# Edits to a nanobody designed against a DoxX family membrane protein

The target is a DoxX family membrane protein from Actinomycetes.

Target sequence: MRIHIRDLPTRLATGAYILHTGLEKWHGNEEQAQRVHGVAAGAFPLFAKVSPATFLKALALAEIGVGAALLTPVVTNRLAGAALTAFAGGLVTMYLRTPALHKPHSVWPTPAGIGVSKDVWMLAIGLGLLADHDGESDR

Starting nanobody, numbered sequentially along its chain: QWQLVESGGGLVQAGGSLRLSCTASGFTDGIIFMGWYRQTAGNEREWVAFIADDGFTGYADSVKGRFTISRDNAKNTVYLQMNSLKPEDTAVYYCAAWHNYLVEYSWGQGTPVTVSS

Here is the predicted structure of the unmutated complex.
């Protein structure tokens, strides 16, 4: 199993960034937990069943896991891509379900939504890795 | 603008019950979930319970089975029925809500609850 040179920028940059944001969330304070949980529970009401602090820790672990998978050479593009696609798909769904983040009757962001709207790039990266056949012969 | 107003706090003996209420007023279109935190002196606010618009509820482990959160959809009002109260439930109870159109988490002014032994 090996990583092709064309995948190196994608996995390193995306993986390092997601791992870093996950580590920051692991050490996050209650104010960050409330904001992150509020946006998530606003989009997915079942998250109202957990505390903001618990939600932030769980999200941090998910981000650390996805980031680590992208950075680990033995993890295939298909497996890492599936994880990233699932994670980024959830974030894009959250963006679309949160009215304050996008303009009325539009997919384009307000100033408050610019950061989250860029998760569509992570979704595209995840889908690209998932579609890649790094199991092809490497002869 | 919008605001949260709590009521129902007070002094009660251990084993007793209280019912807290919280009413949202003003620009309430977009409130997705409401609930309670509580705070003792020198400590961070502790999550107690939430109820979402679709009826999902969540409780802290320390209050499960004793506290029940409910709401009146028509009045943007949530209730916290606190049964089998213990001295460790003594705190200032704050109503909290998430507003999806404002992307903000907002608080009431707090209602004190004292449980005597």
């Amino acid at each position: 199993m090996r990583i092709h040179i064309r995948d190196l920028p994608t996995r390193l940059a995306t993986g390092a960034y997601i791992l870093h944001t996950g580590l920051e969330k692991w050490h996050g304070n209650e104010e960050q937990a409330q904001r992150v949980h509020g946006v998530a529970a606003g989009a997915f009401p079942l998250f109202a069943k957990v505390s903001p602090a618990t939600f932030l820790k769980a999200l941090a672990l998910a981000e650390i896991g996805v980031g680590a998978a992208l950075l680990t050479p033995v993890v295939t593009n298909r497996l890492a891509g599936a994880a990233l696609t699932a994670f980024a798909g959830g974030l894009v769904t959250m963006y679309l379900r949160t009215p304050a983040l996008h303009k009325p009757h539009s997919v384009w962001p307000t100033p408050a939504g610019i950061g989250v709207s860029k998760d569509v790039w992570m979704l595209a990266i995840g889908l690209g890795l998932l579609a890649d056949h790094d199991g092809e012969s490497d002869r | 603008q919008w605001q949260l107003v709590e009521s129902g706090g007070g002094l009660v003996q251990a084993g007793g019950s209280l019912r807290l209420s919280c009413t949202a007023s003003g620009f309430t279109d977009g409130i997705i979930f409401m609930g309670w935190y509580r705070q003792t002196a020198g400590n961070e606010r502790e999550w107690v319970a939430f109820i979402a618009d679709d009826g999902f509820t969540g409780y802290a482990d320390s209050v499960k089975g004793r506290f029940t959160i409910s709401r009146d959809n028509a009045k943007n009002t949530v209730y916290l029925q606190m049964n089998s109260l213990k001295p460790e439930d003594t705190a200032v109870y704050y109503c909290a809500a998430w507003h999806n159109y404002l992307v903000e988490y907002s608080w009431g002014q707090g209602t004190p609850v004292t449980v005597s032994s």

All structures and binding outcomes described here are computed rather than measured.

## 1. Asparagine 100 to methionine

The starting nanobody is the first template, meaning the best design so far. In its CDR3, the edit of asparagine 100 to methionine replaces a residue resting on target Pro99. This is expected to reduce affinity greatly, and the edit is dropped. No reliable pose emerges, so contacts cannot explain the loss; perhaps the longer side chain fits poorly.

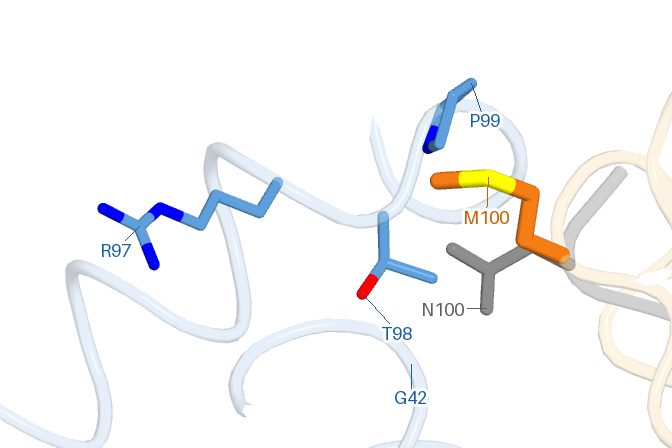
Asparagine 100 (gray, old) to methionine (orange, new), with target Gly42, Arg97, Thr98 and Pro99 (blue). Here and below, any dashes link polar atoms that lie close in one sampled model; the text follows the consensus of the predictions, so the two can differ.

## 2. Isoleucine 32 to valine and phenylalanine 56 to threonine

Binder Ile32 in CDR1 touches target Gly42, while binder Phe56 in CDR2 covers target Pro45, Leu46 and Lys49. Together the edits are expected to enhance affinity, and this variant becomes the template. Val32 retains its contact, and Thr56 gives up only Leu46. Smaller side chains may sit more comfortably against this helical surface, though neither edit can be credited alone.

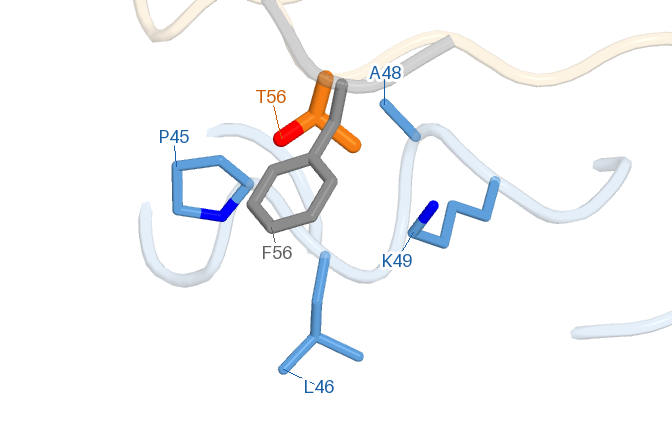
Phenylalanine 56 to threonine, with target Pro45, Leu46, Ala48 and Lys49.

## 3. Phenylalanine 33 to leucine and threonine 57 to alanine

In CDR1, Phe33 lies against target His37, Gly38 and Ala41; in CDR2, Thr57 grazes target Ala48 and Lys49. Expected affinity hardly changes, so the template stays. Leu33 touches target Ala41 and Ala48, Ala57 remains peripheral, and binder Tyr37 reaches target Gln34. The new contacts may offset those lost.

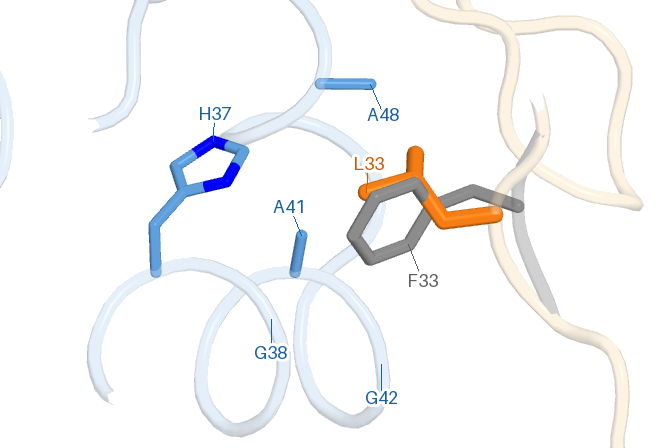
Phenylalanine 33 to leucine, with target His37, Gly38, Ala41 and Ala48.

## 4. Threonine 56 to arginine

The template's Thr56 meets target Pro45 and Lys49. Arginine here is expected to reduce affinity sharply and is not kept. The complex cannot be modelled with confidence, but a long, positively charged side chain plausibly suffers beside the like charge of Lys49.

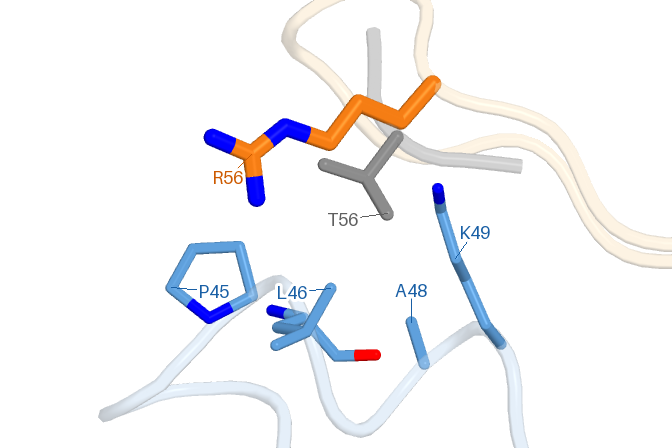
Threonine 56 to arginine, with target Pro45, Leu46, Ala48 and Lys49.

## 5. Valine 103 to leucine

This edit adds one carbon to a CDR3 side chain touching target Ala100. It is expected to enhance affinity, and Leu103 joins Val32 and Thr56 in the template. Leucine keeps the same partner, while binder Trp47 loses target Pro52 and binder Asn100 loosens from target Pro99. Longer hydrophobic reach may improve the fit, although the contacts alone do not explain the gain.

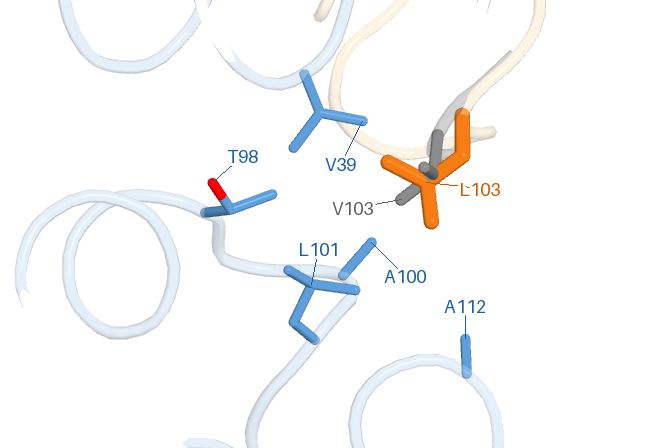
Valine 103 to leucine, with target Val39, Thr98, Ala100, Leu101 and Ala112.

## 6. Asparagine 100 to proline

Binder Asn100 now only brushes target Gly38, Gly42 and the stretch from Arg97 to Ala100. The edit is expected to reduce affinity, and asparagine stays. Pro100 rests on target Pro99 and forms a hydrogen bond between its backbone and that of target Ala100. Binder Phe33 gains target Gly42, but binder Trp98 loses target Arg35. Proline's rigidity may strain CDR3 more than the added contacts repay.

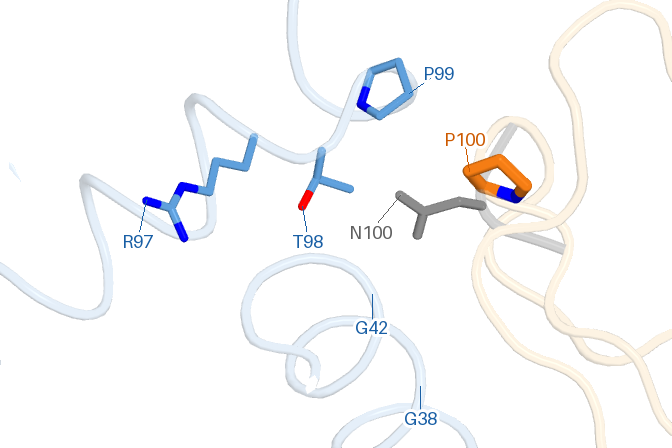
Asparagine 100 to proline, with target Gly38, Gly42, Arg97, Thr98 and Pro99.

## 7. Glycine 58 to valine and tryptophan 98 to tyrosine

Gly58 of CDR2 lightly touches target Ala48 and Lys49. Trp98 of CDR3 lies on target Arg35, Gly38 and Val39, hydrogen bonding to the Gly38 backbone. The pair is expected to reduce affinity substantially and is discarded.

Tyr98 loses Arg35 and bonds to the Val39 backbone instead. Val58 presses on Lys49, binder Trp47 trades target Val50 for Pro52, and binder Asp54 and Thr56 both leave target Pro45. This suggests a displaced CDR2, but the variant cannot separate the two edits.

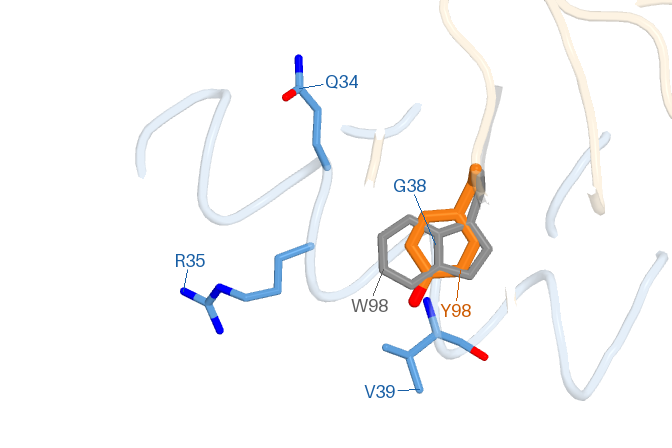
Tryptophan 98 to tyrosine, with target Gln34, Arg35, Gly38 and Val39.

## 8. Phenylalanine 33 to histidine and tyrosine 101 to valine

Binder Phe33 spans target His37, Gly38 and Ala41, and Tyr101 of CDR3 leans on target Pro99. With both replaced, affinity is expected to stay about level, and the template stands. His33 keeps only Gly38, and Val101 just grazes target Ala100. That contacts are shed so cheaply suggests neither original ring is essential.

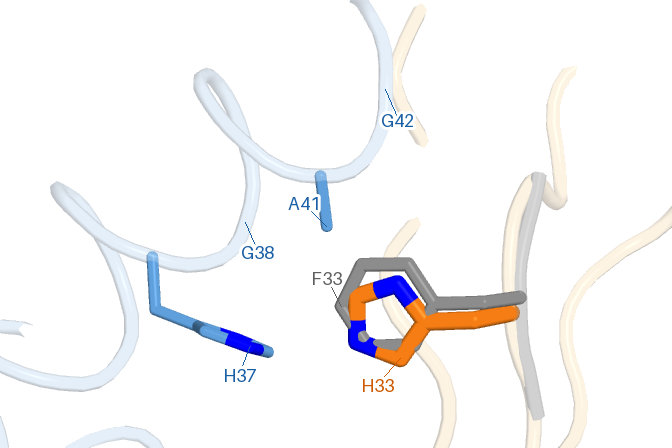
Phenylalanine 33 to histidine, with target His37, Gly38, Ala41 and Gly42.

## 9. Phenylalanine 50 to glutamine and asparagine 100 to tyrosine

Phe50 of CDR2 sits against target His37, Ala48 and Pro52, whereas binder Asn100 makes only glancing contacts. This variant is expected to reduce affinity and is set aside. Gln50 keeps Ala48 and hydrogen bonds to the backbones of target Ala48 and Val50, but loses His37 and Pro52. Tyr100 meets target Pro99, and binder Trp47 regains Pro52. Polar bonds may not repay the lost aromatic packing, though the bulk of Tyr100 could also contribute.

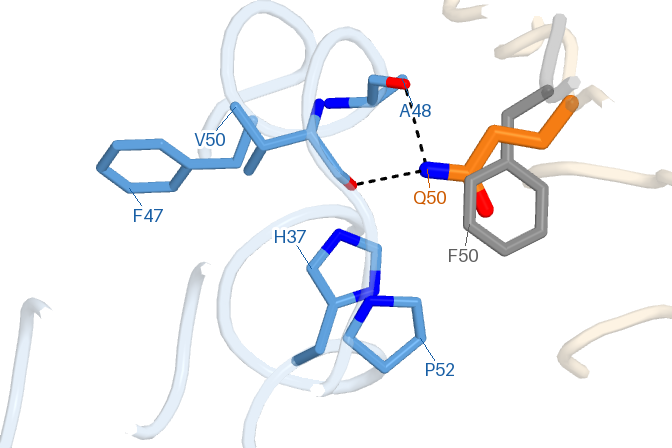
Phenylalanine 50 to glutamine, with target His37, Ala48, Val50 and Pro52.

## 10. Phenylalanine 50 to arginine and tyrosine 59 to asparagine

Both edits fall in CDR2, where Phe50 contacts target His37, Ala48 and Pro52, and Tyr59 skims target Lys49. They are expected to reduce affinity, so neither is retained. Arg50 keeps His37 and Ala48 and hydrogen bonds to the target backbone at Ala48 and Val50, while Asn59 has no stable partner. Binder Trp47 picks up Pro52, but binder Phe33 and Thr56 lose target His37 and Pro45, respectively. Burying a charge in place of a ring may be costly, although that edit is not isolated.

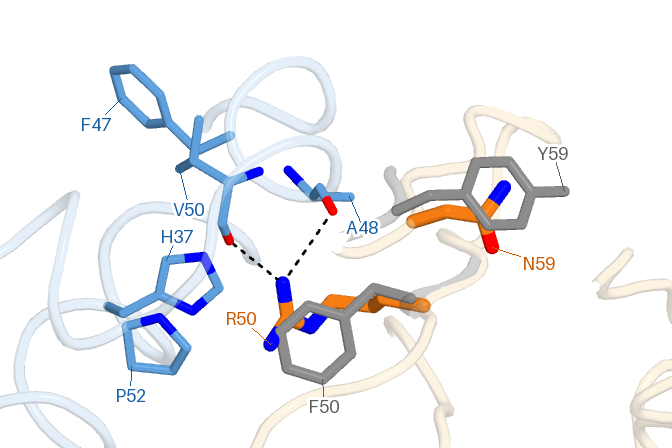
Phenylalanine 50 to arginine and tyrosine 59 to asparagine, with target His37, Ala48, Val50 and Pro52.

## 11. Tryptophan 98 to tyrosine

Binder Trp98, which covers target Arg35, Gly38 and Val39, is now edited alone. Little change in affinity is expected, and the template keeps tryptophan. Tyr98 still lies on Gly38 and Val39, without the Arg35 contact or the backbone hydrogen bond, so an aromatic face may suffice. This points to Val58, alone or in combination, as the liability in variant 7.

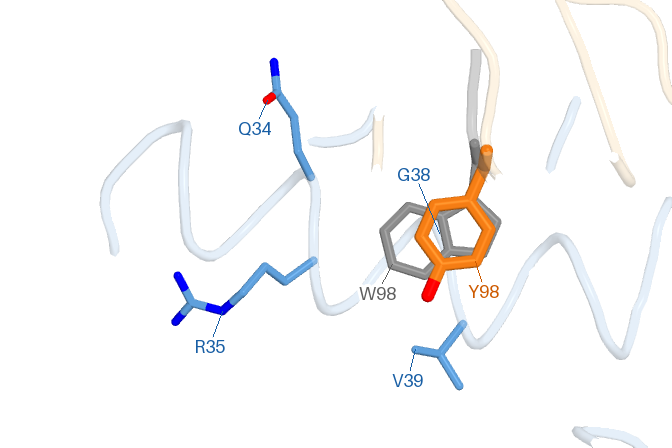
Tryptophan 98 to tyrosine, with target Gln34, Arg35, Gly38 and Val39.

## 12. Phenylalanine 33 to glutamine

A flexible amide replaces the CDR1 ring that touches target His37, Gly38 and Ala41. The edit is expected to leave affinity much as it is, and is not adopted. Gln33 merely skims target His37, Ala41 and Ala48; binder Trp47 gains target Pro52, and binder Phe50 loses Ala48. Packing at position 33 apparently contributes little.

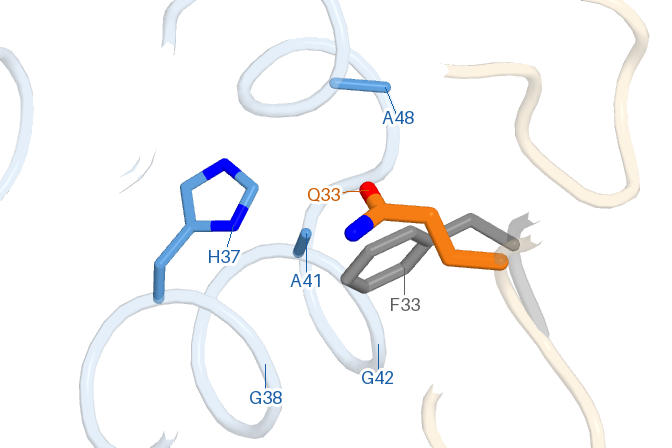
Phenylalanine 33 to glutamine, with target His37, Gly38, Ala41 and Ala48.

## 13. Asparagine 100 to threonine

Binder Asn100, in loose contact around target Pro99, gives way to another small polar residue. Expected affinity is about the same, leaving the template unchanged. Thr100 settles against Pro99, as proline and tyrosine do here. Modest size and backbone freedom thus seem to matter more than that contact.

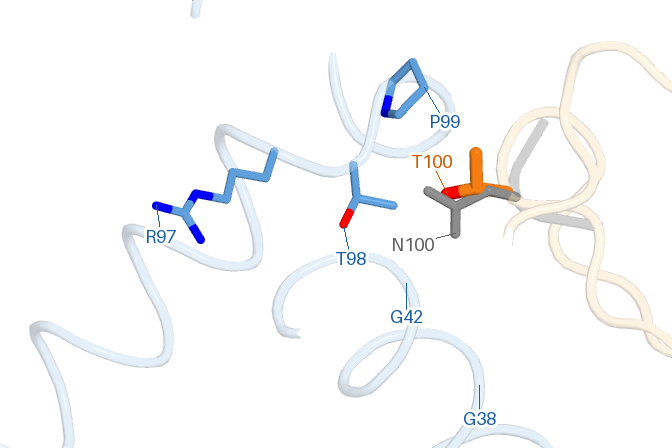
Asparagine 100 to threonine, with target Gly38, Gly42, Arg97, Thr98 and Pro99.

## 14. Glycine 58 to glutamate

An acidic side chain is added where binder Gly58 grazes target Ala48 and Lys49. This single edit is expected to reduce affinity greatly, and glycine is retained.

Glu58 forms a salt bridge with Lys49 and touches target Leu46, but the pose shifts. Binder Phe33 leaves target His37 and Gly38 for Ala48, binder Phe50 reaches Leu46, and binder Trp47 exchanges target Val50 for a hydrogen bond to the Ala48 backbone. There is probably no room for a side chain, or the loop needs a backbone shape that glycine adopts most easily.

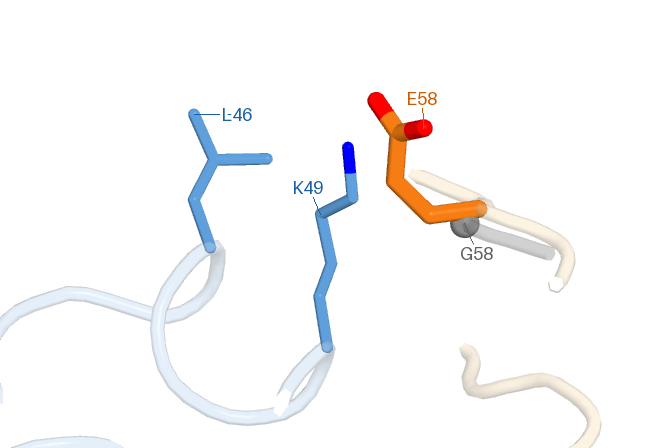
Glycine 58 to glutamate, with target Leu46 and Lys49 and the old binder overlaid on the new pose.

## 15. Aspartate 54 to tryptophan and glycine 58 to aspartate

Within CDR2, Asp54 rests on target Pro45, and Gly58 borders target Ala48 and Lys49. A large reduction in affinity is expected, and both edits are dropped. Trp54 keeps Pro45, and Asp58 forms a salt bridge with Lys49. Binder Tyr105 takes over target His37 and Gly38 from binder Phe33, and binder Trp47 again loses target Val50. The resemblance to variant 14 implicates position 58 without clearing Trp54.

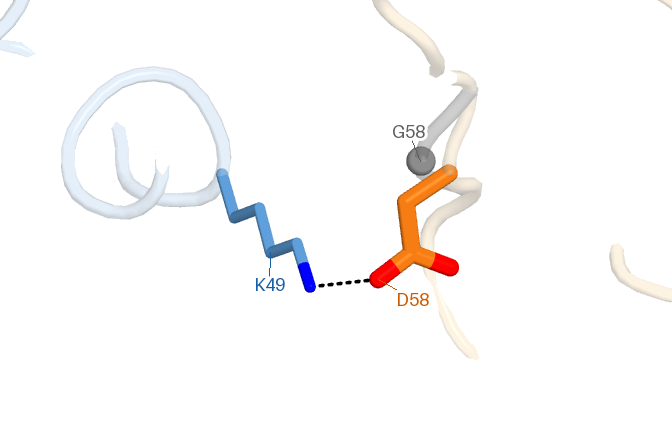
Glycine 58 to aspartate, with target Lys49 and the old binder overlaid on the new pose.

## 16. Phenylalanine 33 to leucine and tyrosine 101 to leucine

Leucine replaces two binder rings: Phe33, on target His37, Gly38 and Ala41, and Tyr101, on target Pro99. Affinity is expected to hold roughly steady, so the template remains. Leu33 touches target Ala41 and Ala48, and Leu101 preserves the Pro99 contact. Aliphatic packing appears adequate at both sites.

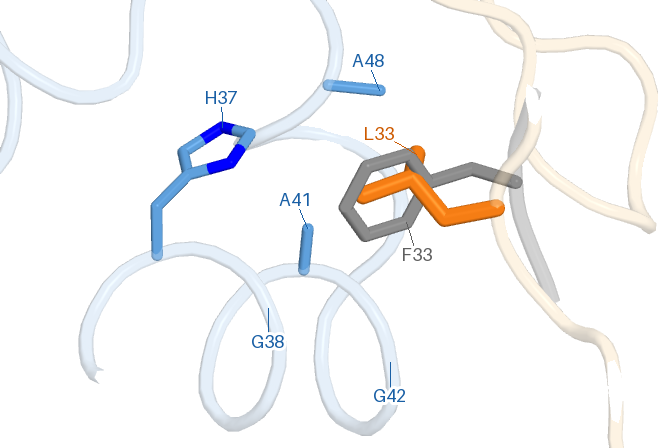
Phenylalanine 33 to leucine, with target His37, Gly38, Ala41 and Ala48.

## 17. Alanine 52 to leucine and glycine 58 to threonine

In CDR2, Ala52 lightly contacts target Pro45 and Ala48, as Gly58 does target Ala48 and Lys49. Enlarging both is expected to reduce affinity severely, and neither edit is kept. Leu52 meets Pro45 and Thr58 meets Lys49, but binder Asp54 and Thr56 lose Pro45, and binder Trp47 loses target Val50. These losses echo variant 7 and suggest crowding at position 58, to which Leu52 may add.

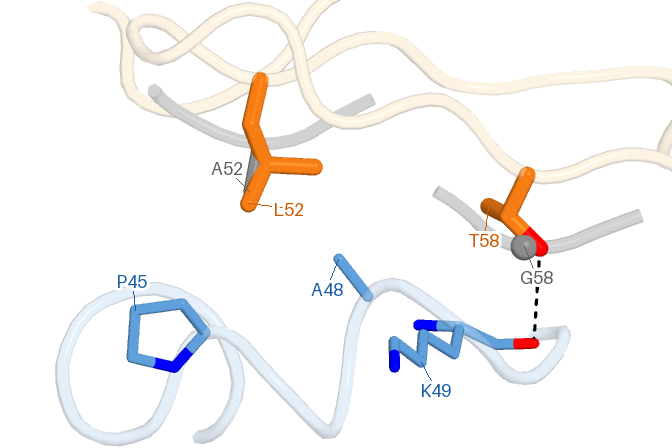
Alanine 52 to leucine and glycine 58 to threonine, with target Pro45, Ala48 and Lys49.

## The best design and what the predictions favor

Variant 5 is the best overall, carrying isoleucine 32 to valine, phenylalanine 56 to threonine and valine 103 to leucine. Together these edits are expected to enhance affinity greatly over the start, and the interface is predicted with moderate confidence.

Final sequence: QWQLVESGGGLVQAGGSLRLSCTASGFTDGIVFMGWYRQTAGNEREWVAFIADDGTTGYADSVKGRFTISRDNAKNTVYLQMNSLKPEDTAVYYCAAWHNYLLEYSWGQGTPVTVSS

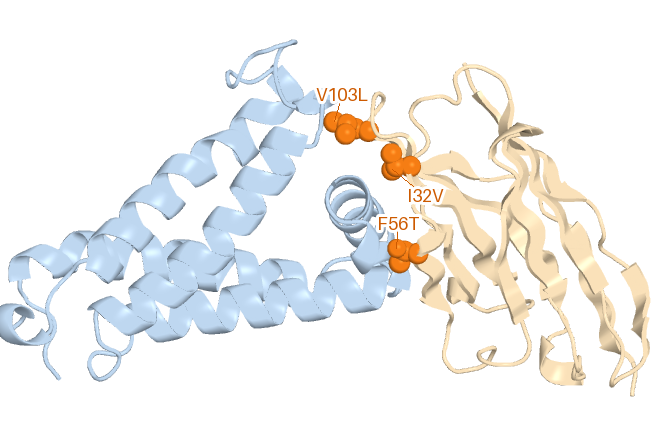
The final complex, with the target pale blue, the binder pale orange and the side chains that differ from the start as orange spheres.

The predictions favor close packing on this largely helical site over added hydrogen bonds or salt bridges. Binder aromatics carry much of the interface: Phe50 on target His37, Ala48 and Pro52, and tryptophan or tyrosine at 98 on target Gly38 and Val39. Binder Trp47 covers target Val50 and Ser51, and binder Tyr105 and Trp107 meet target Gln34, though these three aromatics are never varied.

Around them, the favored binder has leucine at 103, the compact pair Val32 and Thr56, and a small polar residue at 100. Positions 33 and 101 tolerate several kinds of side chain. The predictions disfavor arginine at 56, methionine or proline at 100 and, less certainly, polar replacements for Phe50. Most consistently, they favor glycine at 58: every variant with a side chain there packs it against target Lys49, loses the contact between binder Trp47 and target Val50, and is expected to bind far more weakly.